# Fitting a helical minibinder to a bacterial DUF3088 protein

The site on this bacterial DUF3088 domain-containing protein poses a mixed chemical problem. A short helix and the neighbouring strands expose nonpolar side chains, bordered by charges, hydroxyls and backbone groups. A binder has to cover the greasy part without leaving those polar groups short of partners.

Target sequence: MRDTLYVLRPGFSDKGAVWFCPYSAQVIGLLTYYPRLRETLDVVELDFMKPRYPVATLLGEDHQSLPVLVLGAGSPSSAKDVHVEEAGGVRYVSKTIEILRYLAATRGLPAPH

Starting minibinder, 67 residues: MEELIEEIVENMGSLRAVDRALRRLAKRYGRAKAAELYPLYFRAREKGRVSRRALRRFRREAREALR

This is the structural model for those sequences.
Amino acid sequence: MRDTLYVLRPGFSDKGAVWFCPYSAQVIGLLTYYPRLRETLDVVELDFMKPRYPVATLLGEDHQSLPVLVLGAGSPSSAKDVHVEEAGGVRYVSKTIEILRYLAATRGLPAPH
Amino acid sequence: MEELIEEIVENMGSLRAVDRALRRLAKRYGRAKAAELYPLYFRAREKGRVSRRALRRFRREAREALR
Repeated sequence: MRDTLYVLRPGFSDKGAVWFCPYSAQVIGLLTYYPRLRETLDVVELDFMKPRYPVATLLGEDHQSLPVLVLGAGSPSSAKDVHVEEAGGVRYVSKTIEILRYLAATRGLPAPH
Repeated sequence: MEELIEEIVENMGSLRAVDRALRRLAKRYGRAKAAELYPLYFRAREKGRVSRRALRRFRREAREALR
């Protein structure tokens, strides 16, 4: 199964204003630089409001921050300078810079500086 | 298995309803298996309206994932 990248849908409302998530934008930016990356993973946009299904169900209510990369069954469990986390048998990467490192290392792309 | 797959199919328009089915699936088969089904659901919804062909593909792939 493929890795799944969950990001916040841009243009969400909060505190009477409209926003985008700069961390989600960074990982989408990588997909913009290297469009073929989308062929190796699923990208899912989620709404801002909690509970953020499916992330809350898969990772737990305390682990709903986005972006998050949920690893597929055959995906490497390690990469240089990446902390791969696990909750209930689900492996994932939750820090934005580490998501970029993981995707770059496993797909043969330039590393984030 | 078939009951949970069909519950997802019947509720394709509601992520909240689909998540309830997937919580039960996670309880029975583990969170890792539930994590495999969410992308299949999102792919089936990719173009908004769900075709009969997309539903047949979802059922096939969900059964395979849960085997």

At the outset, the binder's second helix lies against target Y53 and T57, while its third crosses target P54 and L58 to reach the strands bearing target T4, D42 and V44. Swaps are always in the binder, and target residues are labelled as such. Every structure and outcome here is computed from a modelled complex, not measured.

## Mutant 1: R43K/K47R

The binder with R43K/K47R is predicted to outbind the starting design and becomes the incumbent. On helix 3, R43 forms a salt bridge with target D42 but sits near the like charge of target R2, whereas K43 only grazes target D42. Position 47 makes no lasting contact either way. Reduced repulsion might help, though the two swaps cannot be separated.

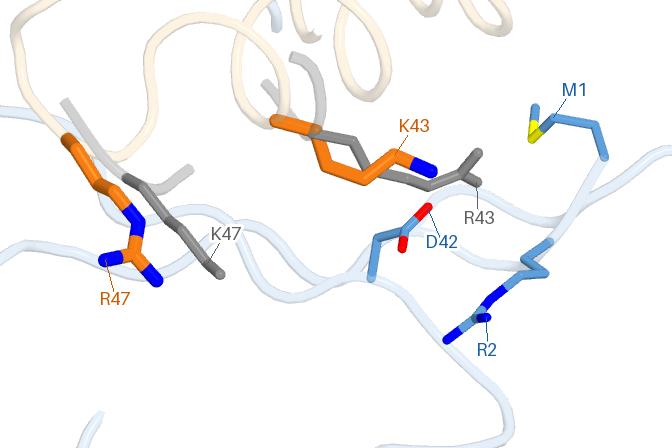
R43K/K47R near target M1, R2 and D42, with old side chains gray, new ones orange and target residues blue. These views use one predicted model apiece and draw its polar contacts as dashes; the discussion ignores those that don't recur across predictions.

## Mutant 2: R16I/K43H

I'd call R16I/K43H a predicted loser against the incumbent. H43 packs and hydrogen-bonds with target D42, but on helix 2, I16 gives up the arginine's hydrogen bond and packing with target Y53. Y38 and F42 also leave target L58 and P54, respectively. These losses may outweigh the gains, which include new packing by L22.

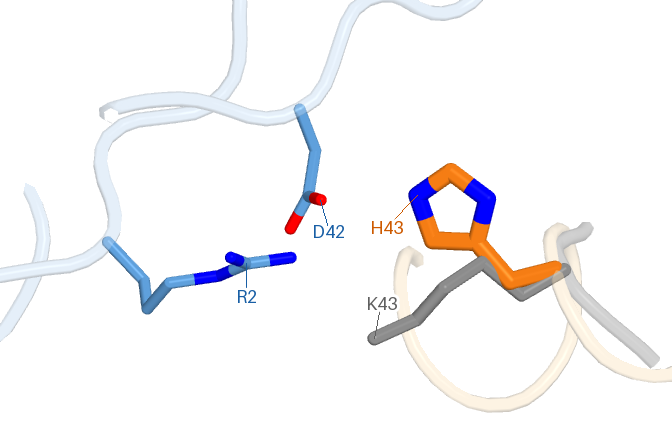
K43H beside target R2 and D42.

## Mutant 3: R16I/R31K

For the R16I/R31K variant, predicted affinity falls relative to the incumbent. K31, early in helix 3, keeps the arginine's hydrogen bond to the target L58 backbone and its contact with target G88. I16 rests against target Y53 but cannot hydrogen-bond to it, which seems the likelier cost.

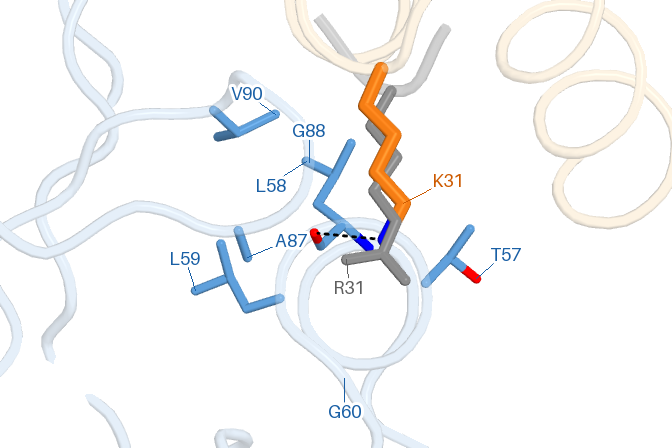
R31K near target T57, L58 and G88.

## Mutant 4: R16V/Y38W

The binder with R16V/Y38W is expected to underperform the incumbent. W38, in the middle of helix 3, retains target P54 and L58 and adds target Y53. V16 also touches that tyrosine, without the arginine's hydrogen bond. This again casts suspicion on position 16, although it has not changed alone.

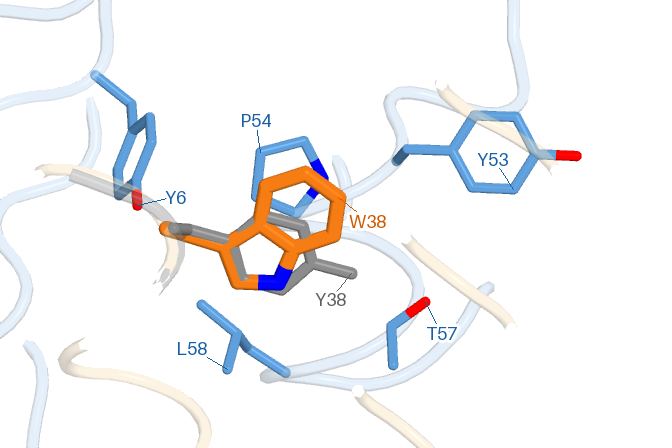
Y38W among target Y53, P54 and L58.

## Mutant 5: E36T/P39M

I'd put E36T/P39M behind the incumbent in predicted binding. Beforehand, E36 lies against target M1, and P39 against target T4 and D42. The mutant cannot be placed reliably, so there are no new contacts to interpret. Methionine may be too long for the space that the compact proline ring fills.

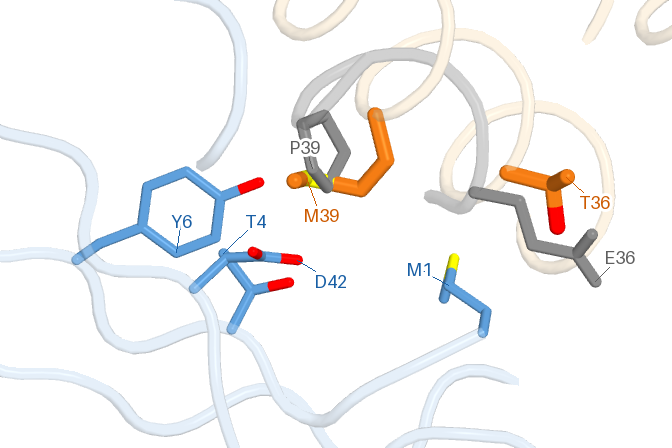
E36T/P39M with target M1, T4 and D42.

## Mutant 6: D19N/Y38D

For D19N/Y38D, computed affinity falls far below the incumbent's, and the docking is uncertain. D19N neutralizes a helix 2 residue that hydrogen-bonds to target T57, while Y38D replaces a ring lying on target P54 and L58 with a carboxylate. I suspect that charge is costly against such a nonpolar patch.

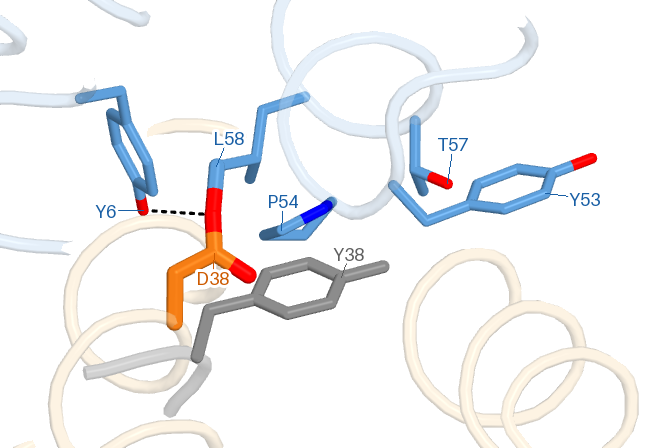
Y38D with target Y6, P54 and L58.

## Mutant 7: G13D/F42Y

The binder with G13D/F42Y is predicted to outbind the incumbent by a wide margin, and both swaps carry forward. On helix 3, F42 contacts target V44, L46 and P54. Y42 keeps the valine and hydrogen-bonds to the target E45 backbone, plausibly anchoring the helix to the strand.

Elsewhere, L22 settles onto target P54 and L58, Y38 trades target L58 for target Y6, and L15 and R16 lose their packing with target Y53. D13 sits in a loop without a steady partner, but could contribute indirectly.

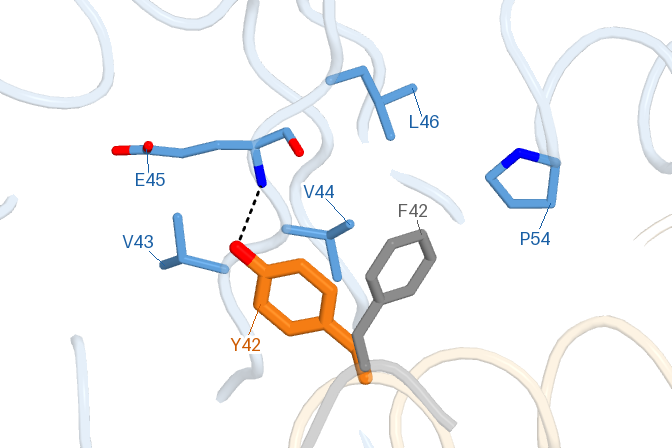
F42Y alongside target V44, E45, L46 and P54.

## Mutant 8: D19R/R23M

I'd call D19R/R23M a heavy loser in predicted binding. R19 still leans on target Y53 but lacks the aspartate's hydrogen bond to target T57, and M23 only brushes that threonine where R23 packed against it. With L22 also leaving target L58, helix 2 appears to lose much of the incumbent's grip.

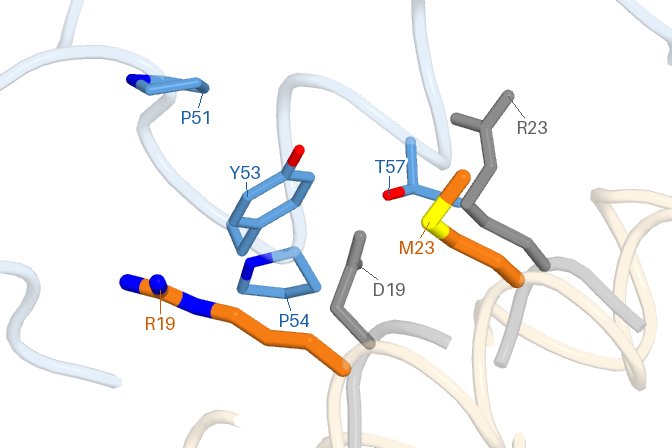
D19R/R23M opposite target Y53, P54 and T57.

## Mutant 9: A35F/Y42L

For A35F/Y42L, modelled affinity drops steeply from the incumbent's. On helix 3, A35 touches target L58, while F35 spreads across target Y6, P54, L58, L59, V70 and V90. However, L42 keeps target V44 without the backbone hydrogen bond, and L22 and P39 both lose packing. The bulky ring may gather its contacts at its neighbours' expense.

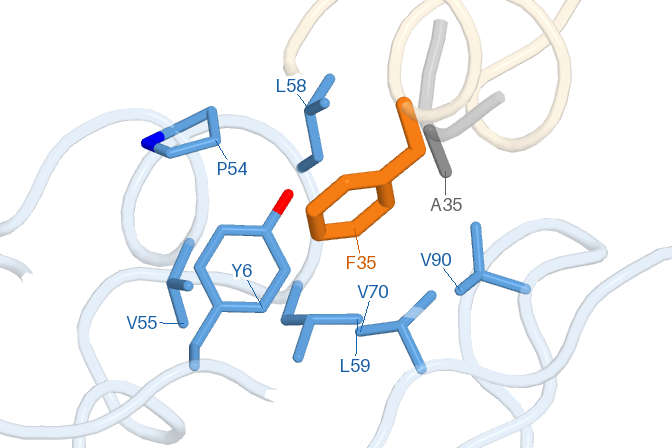
A35F among target Y6, P54, L58, L59, V70 and V90.

## Mutant 10: L22E/A32M

The binder with L22E/A32M is predicted to trail the incumbent badly, with no dependable placement. L22 had covered target P54, T57 and L58, a largely nonpolar surface where glutamate would probably pay to shed water. A32 only skimmed target G89 and V90, and whether methionine fits there remains open.

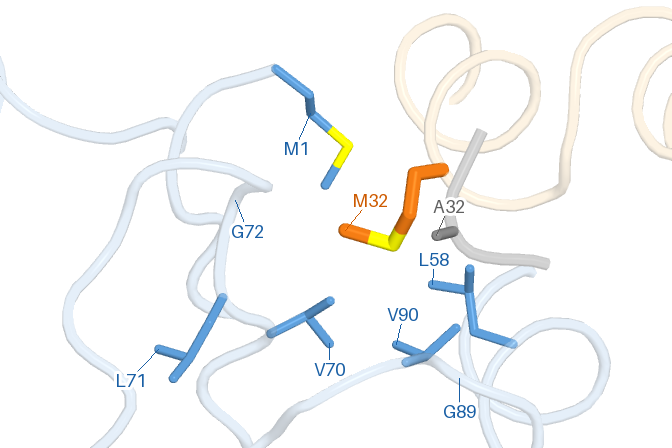
A32M near target V70, G89 and V90.

## Mutant 11: R31E/A34I

I'd expect R31E/A34I to bind far more weakly than the incumbent. E31 keeps the contact with target G88, and I34 packs against target L58, which alanine hardly reached. Despite some gains elsewhere, L22 loses target P54 and L58, and Y38 loses target Y6. Isoleucine may displace L22, or the charge reversal may be responsible.

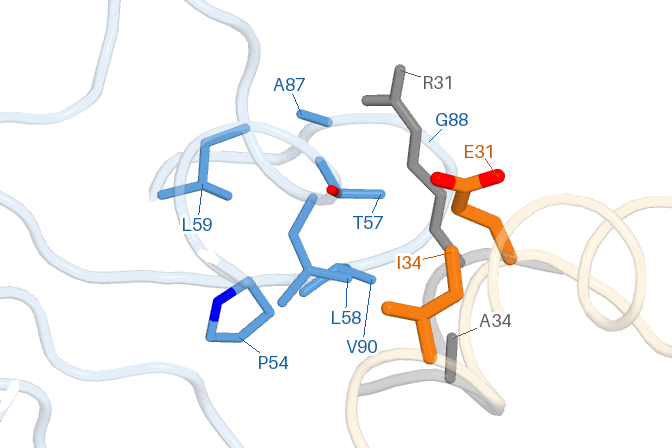
R31E/A34I around target P54, L58 and G88.

## Mutant 12: E36A/Y38F

For E36A/Y38F, predicted affinity rises, making this the new incumbent. F38 holds target Y6 and P54 just as tyrosine did, and A36 rests on target M1 where glutamate only grazed target A73. L15 regains target Y53, while L22 leaves target P54. Shedding a hydroxyl and a charge may make this face cheaper to bury, though neither swap can claim the credit alone.

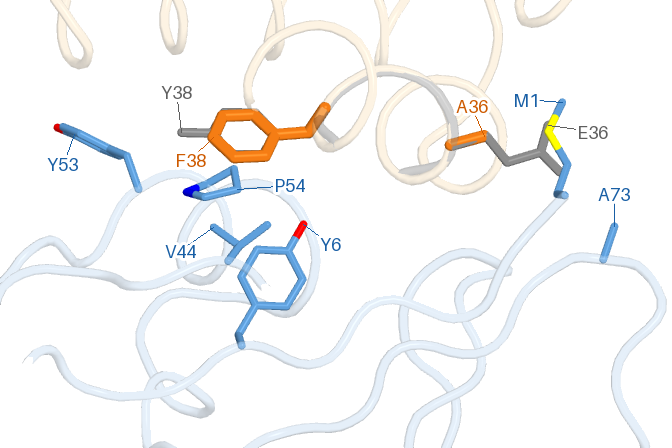
E36A/Y38F with target M1, Y6, P54 and A73.

## Mutant 13: D19T/F38L

The binder with D19T/F38L is predicted to fall far short of the incumbent. T19 touches target T57 but loses the hydrogen bond, along with the contact to target Y53. L38 keeps the ring's partners and adds target V55, yet R31 and A35 both release target L58. Nonpolar contact seems a poor substitute for the lost hydrogen bonds.

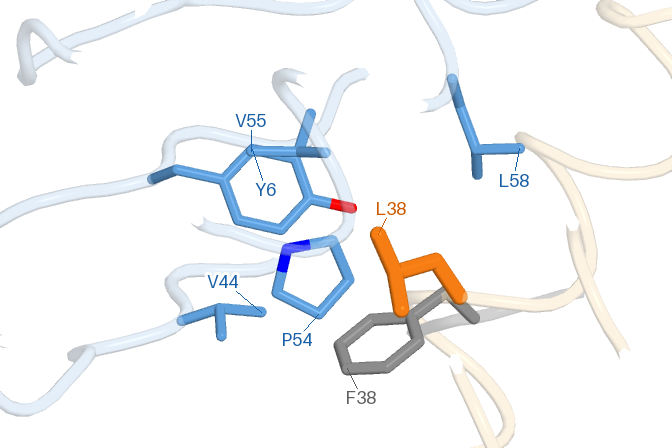
F38L between target Y6, P54 and V55.

## Mutant 14: R31W/F38Y

I'd call R31W/F38Y a loser to the incumbent in modelled binding. W31 lies on target T57 and L58, giving up the arginine's backbone hydrogen bond and its contact with target G88. Y38 adds target V44, but L15, L22 and A35 each lose packing. A rigid indole may be unable to mimic arginine's flexible reach.

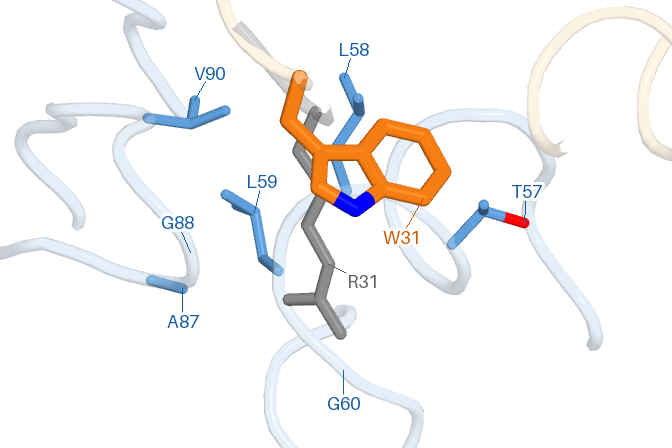
R31W beside target T57, L58 and G88.

## Mutant 15: A35W/A36Y

For A35W/A36Y, computed affinity falls sharply relative to the incumbent. W35 keeps target L58 and exchanges target V90 for target P54 and T57. Y36 keeps target M1 and adds packing and a backbone hydrogen bond with target R2. These gains don't explain the drop, although L22 again leaves target L58, hinting at crowding from position 35.

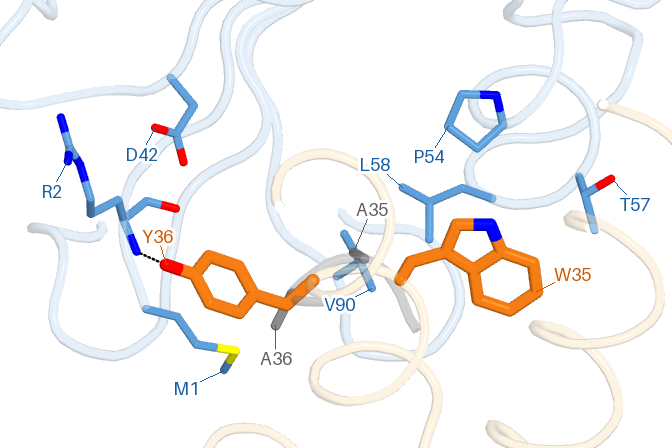
A35W/A36Y with target M1, R2, P54, T57 and L58.

## Mutant 16: A35P/Y42W

The binder with A35P/Y42W is expected to underperform the incumbent severely, and its position on the target is unresolved. Proline lacks a backbone NH and could distort helix 3 where A35 meets target L58 and V90. Tryptophan removes the hydroxyl that presumably links Y42 to the target E45 backbone.

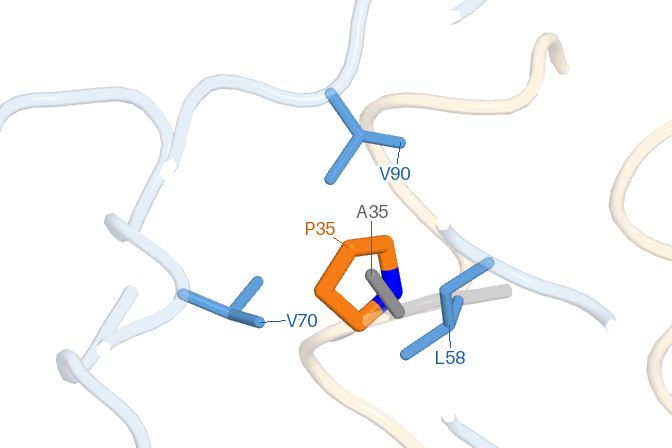
A35P near target L58, V70 and V90.

## Mutant 17: F38T/P39L

I'd put F38T/P39L far behind the incumbent in predicted binding. No trustworthy complex emerges, so I can only reason from the old contacts. Threonine is probably too short to span target Y6 and P54, and leucine may fit poorly where proline meets target T4 and D42.

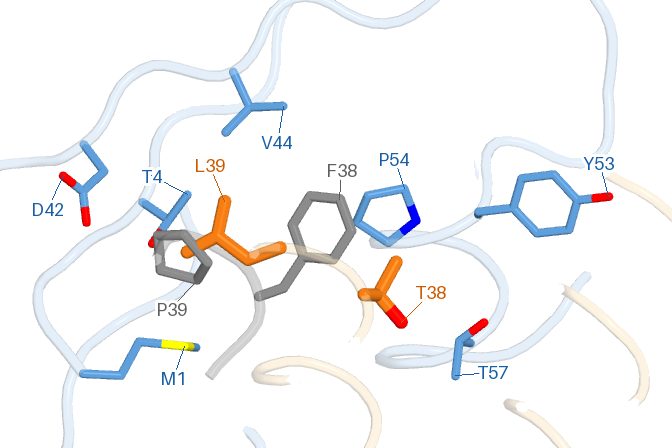
F38T/P39L with target T4, D42 and P54.

## Mutant 18: F38Y/P39A

For F38Y/P39A, predicted affinity sinks far below the incumbent's. Y38 keeps target P54 but loses target Y6, and A39 scarcely reaches target T4 and D42. L22 and A35 also shed contacts. Proline's ring may supply a fit, or a helix shape, that alanine cannot.

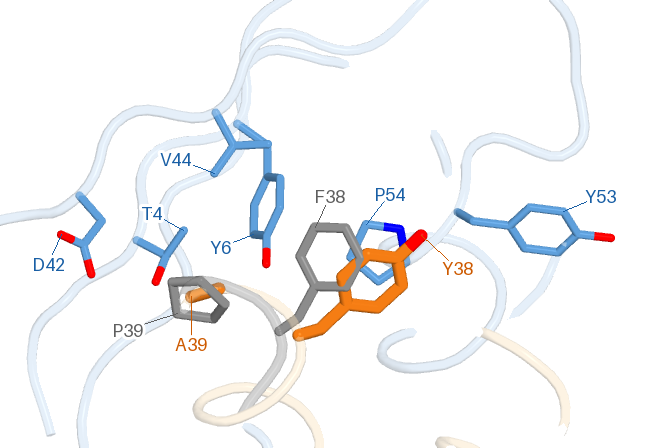
F38Y/P39A near target T4, Y6, D42 and P54.

## Mutant 19: R23W/F38Y

The binder with R23W/F38Y is predicted to underperform the incumbent. Both positions keep their partners, target T57 for W23 and target Y6 and P54 for Y38. L15 leaves target Y53 as L22 gains target P54, so the contacts offer no clear cause. The loss is milder than with F38Y/P39A, which suggests that the proline mattered there.

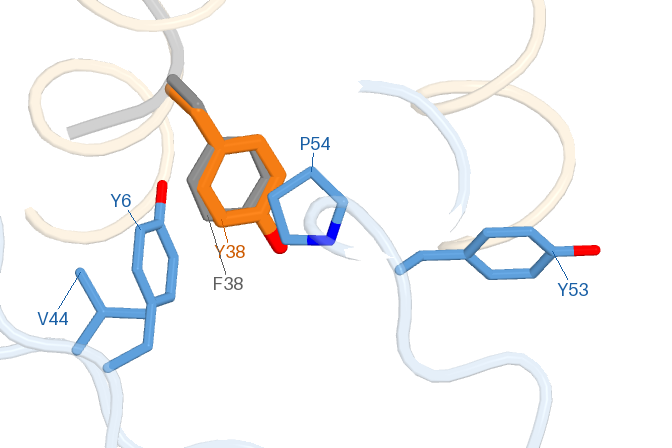
F38Y among target Y6, V44, Y53 and P54.

## The resulting design

The best design is mutant 12, which carries G13D/E36A/Y38F/F42Y/R43K/K47R and is predicted to bind far better than the start, with a confidently modelled interface.

Final sequence: MEELIEEIVENMDSLRAVDRALRRLAKRYGRAKAAALFPLYYKARERGRVSRRALRRFRREAREALR

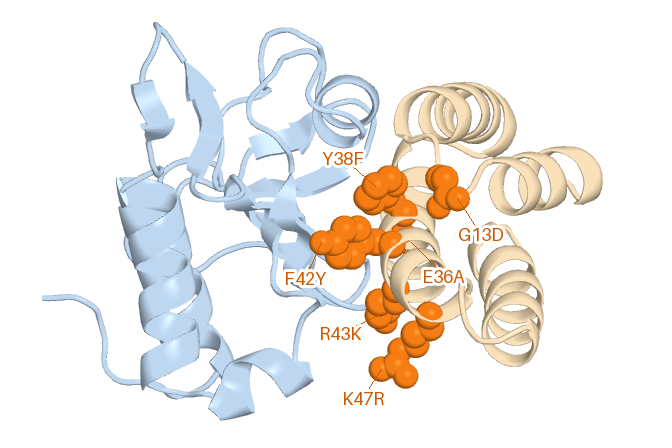
The final complex, with the target pale blue, the binder pale orange and side chains that differ from the start as orange spheres.

## What this target wants

The predictions favor a snug nonpolar centre with hydrogen bonds around it, though paired swaps make each positional preference an inference. On helix 3, they favor tyrosine at 42 to cover target V44 and reach the target E45 backbone, phenylalanine at 38 against target Y6 and P54, and proline at 39 against target T4 and D42. Alanine at 35 leaves room for L22 to share target L58, and alanine suffices at 36.

At the rim, they favor aspartate at 19 to hydrogen-bond with target T57, arginine at 23 to pack beside it, and arginine at 31 to reach the target L58 backbone. K43 ends up salt-bridged to target D42 and still near target R2, so any advantage over arginine remains unexplained.

The predictions argue against acids at 22 or 38, bulk at 35, replacing P39, and trading rim hydrogen bonds for grease. Extra contacts alone are a poor guide here, because a larger side chain can touch more of the target while its neighbours lose their hold.